Mutating a minibinder against ribosomal protein cS23

The target was small ribosomal subunit protein cS23 from Mesostigma viride.

Target sequence: MNIFIKQNSSTVKRRYPLQKFVLKFLWLEKNLAVTVDQVTNRGNSPITEYFFWPRKDAWEELKDALANKPWISYDESIALLNQTTDVINYWQEDEKKPSLSEAQAKFPNCIFTDKFANCLYEN

Starting binder sequence: QFLKFLEYLLKIFKDEIDEDIYIVLKHILAEIKNNGGGNPDYAIFIARQFLRIFFEFFKEKKQ

In silico complex, binder last:
């Protein structure tokens, strides 16, 4: 995935404090898919599979996946799961799903992608 | 190799796979192309995930 973002970084305090982990969501029509990456000096590295909601119980699957990682503290796991709950509730709260830009604004510490992302369709 | 095989598998079954599942599988393969060409452990992780999602979908469809 090529996520090259050009920024004019000359202004205020960053909205995104340094993170050890990042939640990624695929914003789909009938489902929300979720995974966790570990943030490293060399880029992000996936640490869980993608889990689906509501086709599957993504929250429970993510909980079990995080519990199997001994380098992830209990507090870190709870923070990730609480944020996952908030995103799931936001995604399913209406029949008309929020837009990707609305989701990114509400959850600035998460990454959202949909079916229209350019990197998904590399020819 | 495995990536080309997985791409071929997805292409053959494109019209039989639920659209949401198809998009996730395509995204997973795109992540391999961007991040994983030289790391066999990453390729194995993604291949397992791809196959798990793919076959779970068809297993559920049989029920």
């Amino acid at each position: 995935m090529n996520i090259f973002i050009k920024q004019n970084s000359s202004t205020v305090k960053r909205r995104y404090p340094l993170q050890k982990f990042v939640l990624k969501f695929l914003w789909l029509e009938k489902n929300l898919a979720v995974t966790v990456d570990q943030v490293t000096n060399r880029g992000n590295s996936p640490i869980t599979e993608y889990f689906f909601w509501p086709r599957k119980d993504a929250w429970e699957e993510l909980k079990d996946a995080l519990a199997n990682k001994p380098w992830i503290s209990y507090d870190e796991s709870i923070a990730l799961l609480n944020q996952t709950t908030d995103v799931i509730n936001y995604w399913q709260e209406d029949e008309k799903k929020p837009s990707l830009s609305e989701a990114q604004a509400k959850f600035p510490n998460c990454i959202f992608t949909d079916k229209f992302a350019n990197c998904l369709y590399e020819n | 190799q495995f990536l080309k095989f997985l791409e071929y598998l997805l292409k053959i079954f494109k019209d039989e796979i639920d659209e949401d599942i198809y998009i996730v599988l395509k995204h997973i393969l795109a992540e391999i192309k961007n991040n994983g060409g030289g790391n066999p452990d990453y390729a194995i992780f993604i291949a397992r995930q791809f196959l798990r999602i793919f076959f779970e979908f068809f297993k559920e469809k049989k029920q």

All structures and binding outcomes here were predicted by computation, and experiments might show something different.

The first design changed isoleucine 23 to tyrosine and asparagine 34 to tryptophan, both in the binder's second helix. It slightly outperformed the starting binder in silico, and both mutations were kept. Tyr23 still touched target Lys115 but lost the isoleucine's contact with target Leu28. Trp34 reached target Tyr121, where the asparagine had made no lasting contact, so new aromatic packing may have offset that loss.

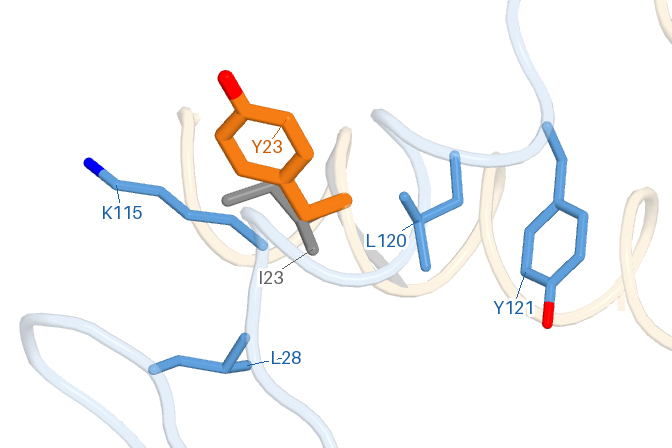
Isoleucine 23 to tyrosine near target Leu28 and Lys115, with the old side chain gray, the new one orange and target residues blue. Each close-up shows one of several predicted models, with close polar atoms joined by dashes; the text counts only contacts that most of the models share.

Changing tyrosine 23 to phenylalanine and, in the third helix, glutamine 49 to tryptophan gave a design that underperformed the best design so far in silico. Phe23 added contacts with target Leu26, Leu28 and Asp114, and Trp49 spread across target residues Pro46 to Glu49. However, the glutamine's hydrogen bond to the backbone of target Tyr50 disappeared, and the extra packing may have been a poor exchange.

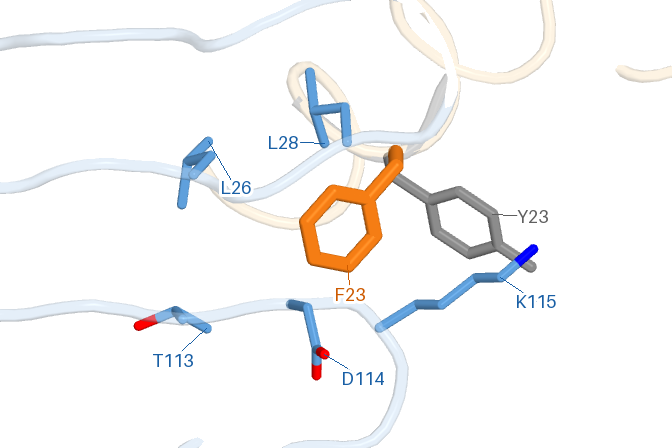
Tyrosine 23 to phenylalanine near target Leu26, Leu28, Asp114 and Lys115.

The next design returned tyrosine 23 to isoleucine and changed third-helix arginine 48 to serine. It underperformed in silico. Ile23 recovered target Leu28, but Ser48 lost the arginine's glancing contact with target Glu49, and binder His27 let go of target Tyr50. Removing a positive charge near the glutamate may have contributed.

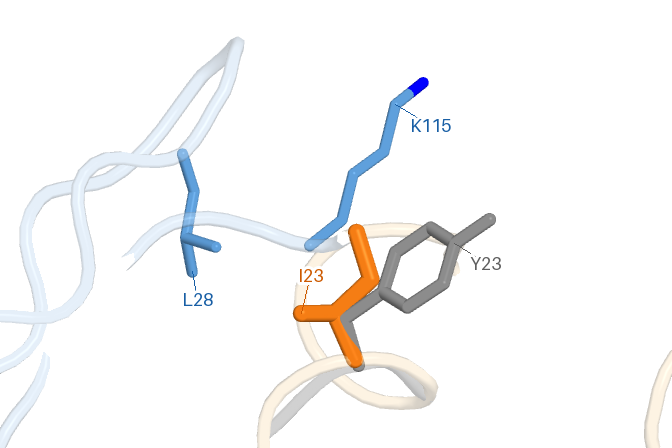
Tyrosine 23 to isoleucine beside target Leu28 and Lys115.

Lysine 26 to arginine, in the second helix, together with arginine 48 to isoleucine also underperformed in silico. Where the lysine had grazed target Asn118, Arg26 hydrogen-bonded to the backbone of target Glu122. Ile48 had no stable partner, however, and binder Trp34 and Phe45 lost their contacts with target Tyr121 and Glu49, respectively.

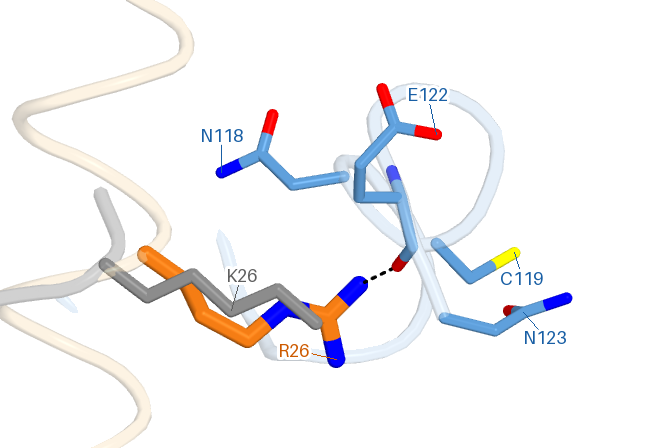
Lysine 26 to arginine near target Asn118 and Glu122.

A design combining second-helix isoleucine 28 to methionine with arginine 48 to asparagine underperformed in silico. The flexible methionine lay against target Tyr50 as the isoleucine had, but binder His27 and Glu31 stopped packing against that ring. Asn48, shorter than arginine and uncharged, made no lasting contact.

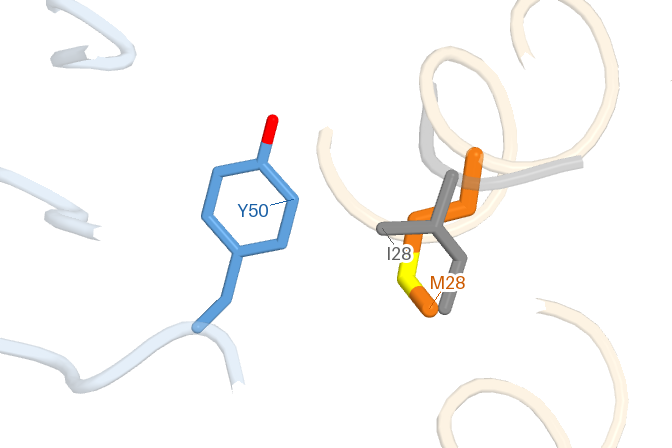
Isoleucine 28 to methionine beside target Tyr50.

With alanine 30 to asparagine and tryptophan 34 to valine, late in the second helix, the binder roughly matched the best design so far in silico, and neither mutation was kept. Asn30 brushed target Glu122, while Val34 lost target Tyr121. The tryptophan's contact therefore seemed dispensable, although new interactions, including a salt bridge from binder Asp18 to target Arg55, may have compensated.

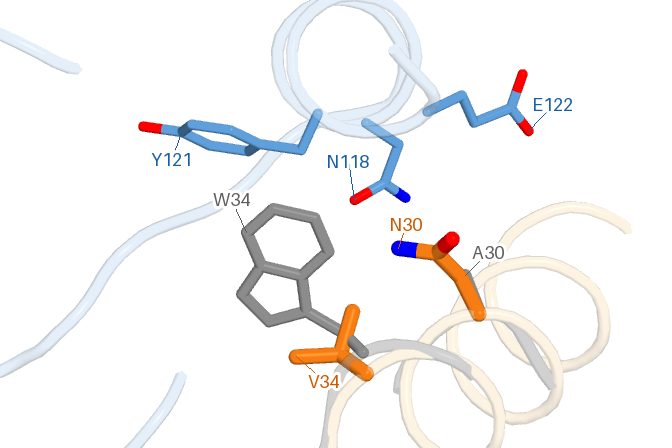
Tryptophan 34 to valine and alanine 30 to asparagine near target Asn118, Tyr121 and Glu122.

Valine 24 to leucine, in the second helix, was paired with arginine 48 to asparagine, and the design underperformed in silico. Leu24 met the same target residues as the valine: Leu26, Tyr50 and Phe52. Binder Phe45 and Arg52 stopped packing against target Glu49. Every replacement of Arg48 had now accompanied a setback, suggesting that it mattered despite its faint contact, though it was never changed alone.

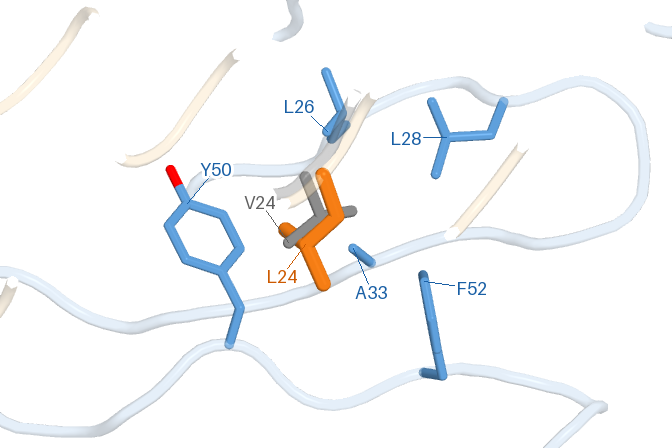
Valine 24 to leucine among target Leu26, Tyr50 and Phe52.

Mutating isoleucine 21 to methionine and valine 24 to glutamate, both in the second helix, made the binder underperform by a wide margin in silico. It could no longer be placed reliably on the target. Ile21 had rested against target Phe52 and Arg55, and Val24 against the adjoining hydrophobic patch. The cost of burying a carboxylate there was a plausible cause.

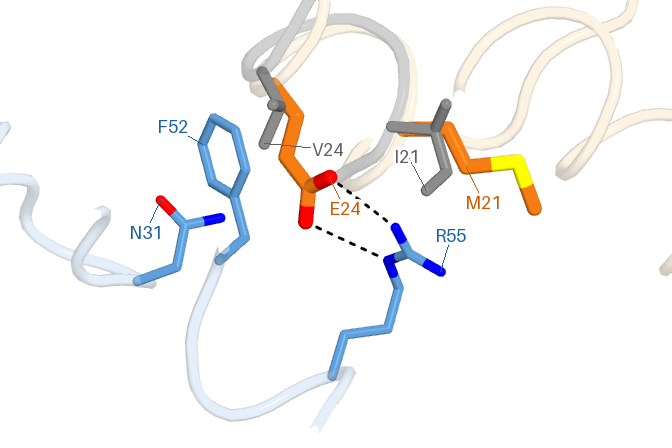
Valine 24 to glutamate and isoleucine 21 to methionine near target Asn31, Phe52 and Arg55, with the old binder overlaid on the new pose.

Aspartate 20 to leucine in the second helix, with phenylalanine 45 to leucine in the third, also greatly underperformed in silico and left the binding arrangement uncertain. Asp20 had hydrogen-bonded to the target's loop backbone from Glu29 to Asn31 and to the Asn31 side chain, which a leucine side chain cannot do. This probably removed an anchor, although losing the Phe45 ring from target Pro46 and Glu49 could also have mattered.

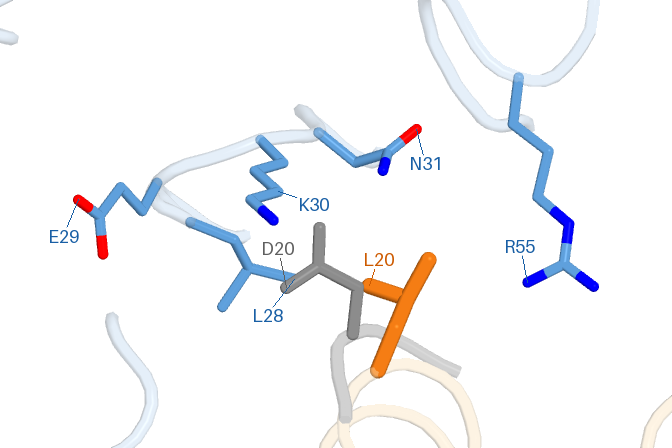
Aspartate 20 to leucine beside target Glu29, Lys30 and Asn31.

The design carrying valine 24 to alanine and third-helix phenylalanine 57 to lysine underperformed in silico. The small alanine retained target Phe52 but no longer reached Leu26 or Tyr50. Lys57 still lay against target Arg55, now bringing like charges together. Both reduced packing and repulsion were reasonable explanations.

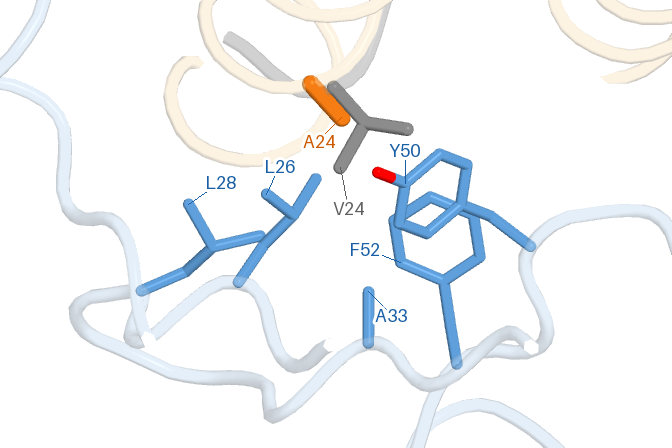
Valine 24 to alanine among target Leu26, Tyr50 and Phe52.

Two third-helix mutations, glutamine 49 to asparagine and arginine 52 to lysine, together underperformed in silico. Asn49 preserved the glutamine's contacts. Lys52 kept the salt bridge to target Glu49 but lost the arginine's packing there and its hydrogen bond to the backbone of target Tyr50. The binder also shifted, perhaps because two neighboring side chains had been shortened at once.

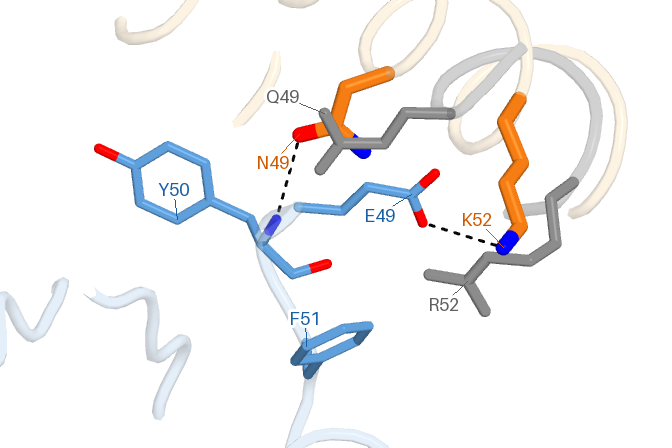
Glutamine 49 to asparagine and arginine 52 to lysine near target Glu49, Tyr50 and Phe51.

Earlier in that helix, tyrosine 42 to isoleucine and phenylalanine 45 to valine produced a design that underperformed in silico. Both rings had rested on target Pro46, and neither smaller, branched replacement held a contact. The binder moved, and its Gln49 lost the hydrogen bond to target Tyr50, suggesting that packing around the proline helped seat the helix.

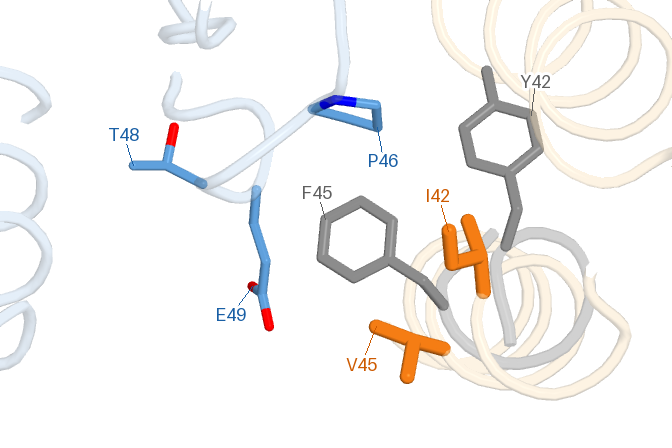
Phenylalanine 45 to valine and tyrosine 42 to isoleucine near target Pro46, Thr48 and Glu49.

In the same region, tyrosine 42 to aspartate and isoleucine 46 to leucine outperformed the best design so far in silico, and both were carried forward. Asp42 retained contact with target Pro46 and added packing and a hydrogen bond to target Ser45, whose hydroxyl suits a carboxylate. Leu46 reached the same proline, which the isoleucine had not steadily touched. Either mutation, or both, could have supplied the gain.

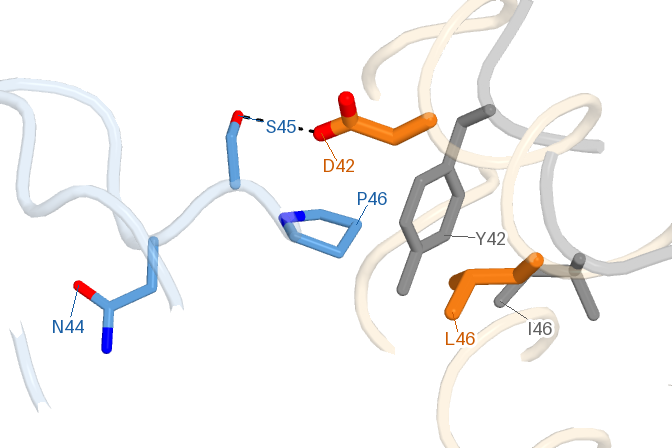
Tyrosine 42 to aspartate and isoleucine 46 to leucine near target Asn44, Ser45 and Pro46.

On this new background, lysine 26 to glutamine and third-helix proline 40 to glutamate made little difference in silico and were not retained. Gln26 hydrogen-bonded to target Glu122, which the lysine had only grazed, and through its own backbone to target Asn118. Binder Glu19 lost its salt bridge to target Lys115, possibly canceling the benefit. Position 40 stayed out of contact.

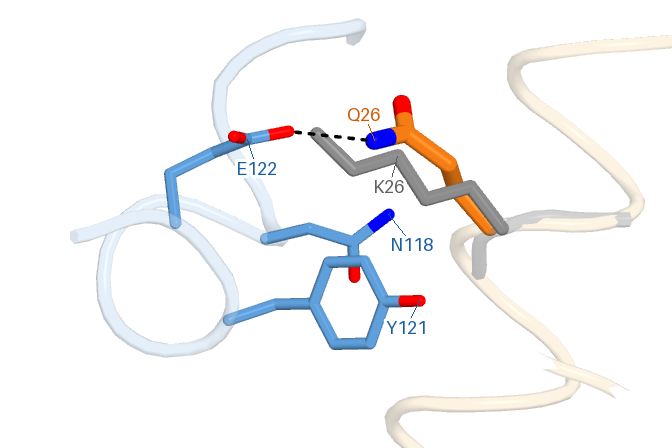
Lysine 26 to glutamine near target Asn118, Tyr121 and Glu122.

Isoleucine 28 to methionine with asparagine 35 to tyrosine, both in the second helix, performed about level with the best design so far in silico and was set aside. Met28 stayed against target Tyr50. Unlike the asparagine, Tyr35 engaged the target, touching Ile5, Asn44 and Pro46 and hydrogen-bonding to Lys24, Asp37 and Tyr121. Yet binder His27 and Gln49 lost their hydrogen bonds to target Tyr50, so gains at the edge appeared to be offset at the center.

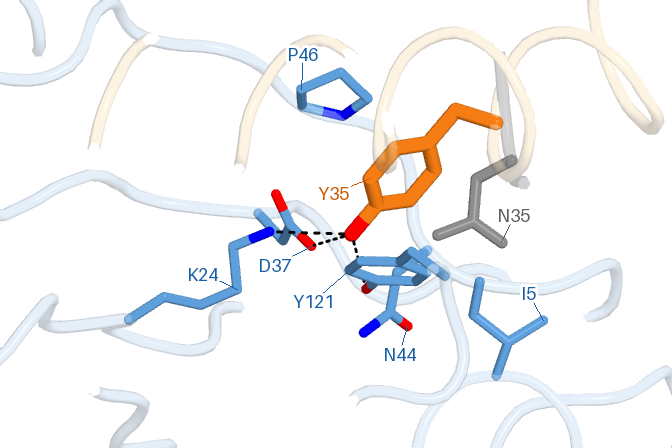
Asparagine 35 to tyrosine among target Ile5, Lys24, Asp37, Asn44, Pro46 and Tyr121.

Pairing lysine 26 to glutamine with arginine 52 to lysine left performance essentially unchanged in silico, and neither was adopted. Gln26 only skimmed target Asn118 and Glu122, while Lys52 preserved both packing and the salt bridge with target Glu49. In this background the arginine lacked its earlier backbone hydrogen bond, which may explain why lysine could stand in.

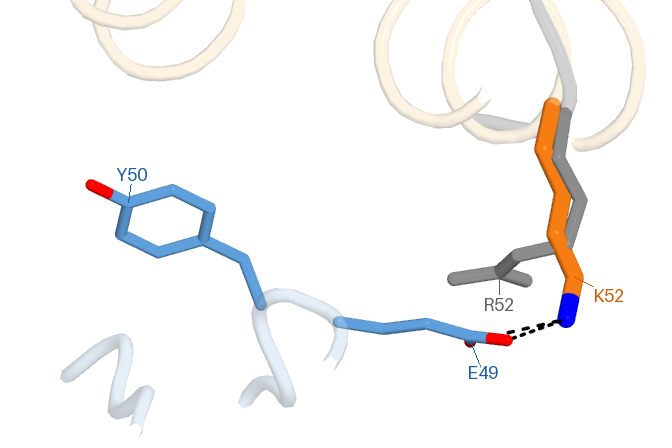
Arginine 52 to lysine beside target Glu49 and Tyr50.

Tyrosine 23 to isoleucine with glutamine 49 to asparagine slightly outperformed the best design so far in silico, and both were kept. Ile23 held target Leu28 and Lys115, giving up the contacts that the tyrosine had by then made with target Leu26 and Asp114. Asn49 preserved the packing against target Glu49 and the bond to the Tyr50 backbone, and binder Ile53 regained target Phe52. These contacts did not clearly explain the gain. Each mutation had appeared in an underperforming design, so its partner or background probably mattered.

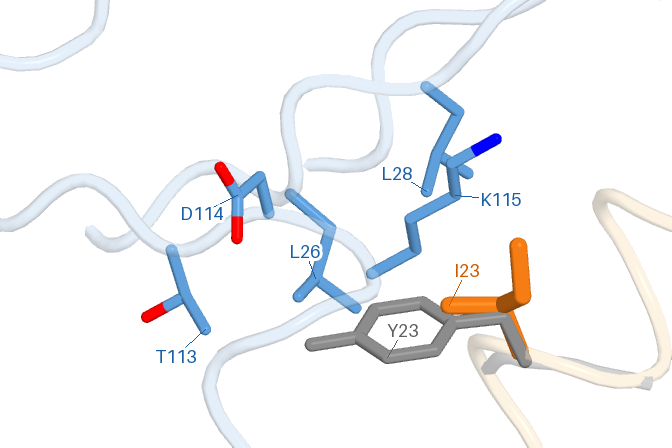
Tyrosine 23 to isoleucine near target Leu26, Leu28, Asp114 and Lys115.

This last design was the best overall and far outperformed the starting binder in silico, with a confidently predicted interface. It carried asparagine 34 to tryptophan, tyrosine 42 to aspartate, isoleucine 46 to leucine and glutamine 49 to asparagine, although Trp34 no longer made a steady contact.

Final binder sequence: QFLKFLEYLLKIFKDEIDEDIYIVLKHILAEIKWNGGGNPDDAIFLARNFLRIFFEFFKEKKQ

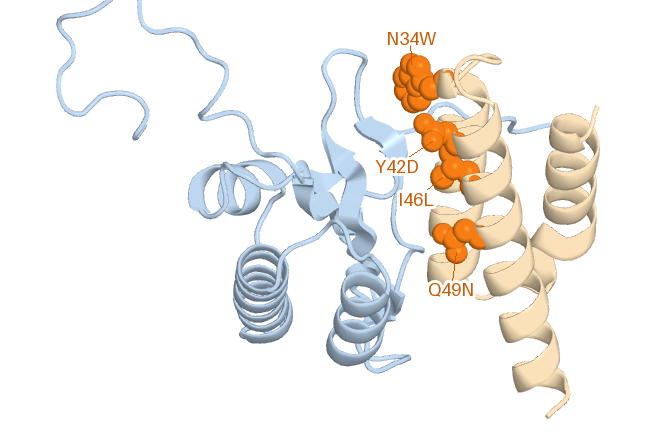
The final complex, with the target pale blue, the binder pale orange and side chains that differ from the start as orange spheres.

Along the binder's second helix, the predictions favored hydrophobic side chains at positions 21, 23, 24 and 28, covering target Leu26, Leu28, Tyr50 and Phe52, with valine at 24. Polar residues framed this patch: Asp20 bonded to the target loop at Lys30 and Asn31, while His27 and Glu31, neither of which was mutated, bonded to target Tyr50.

Along the third helix, they favored aspartate at 42 for target Ser45, phenylalanine at 45 and leucine at 46 around target Pro46, an amide at 49 for the target's Tyr50 backbone, and positive residues at 52 and probably 48 near target Glu49. Because mutations came in pairs, these individual preferences remained inferences. The predictions argued against a charge at 24, a hydrophobic replacement for Asp20, small branched residues at both 42 and 45, and a positive charge facing target Arg55, and they did not reward added bulk that came at the expense of hydrogen bonds to target Tyr50.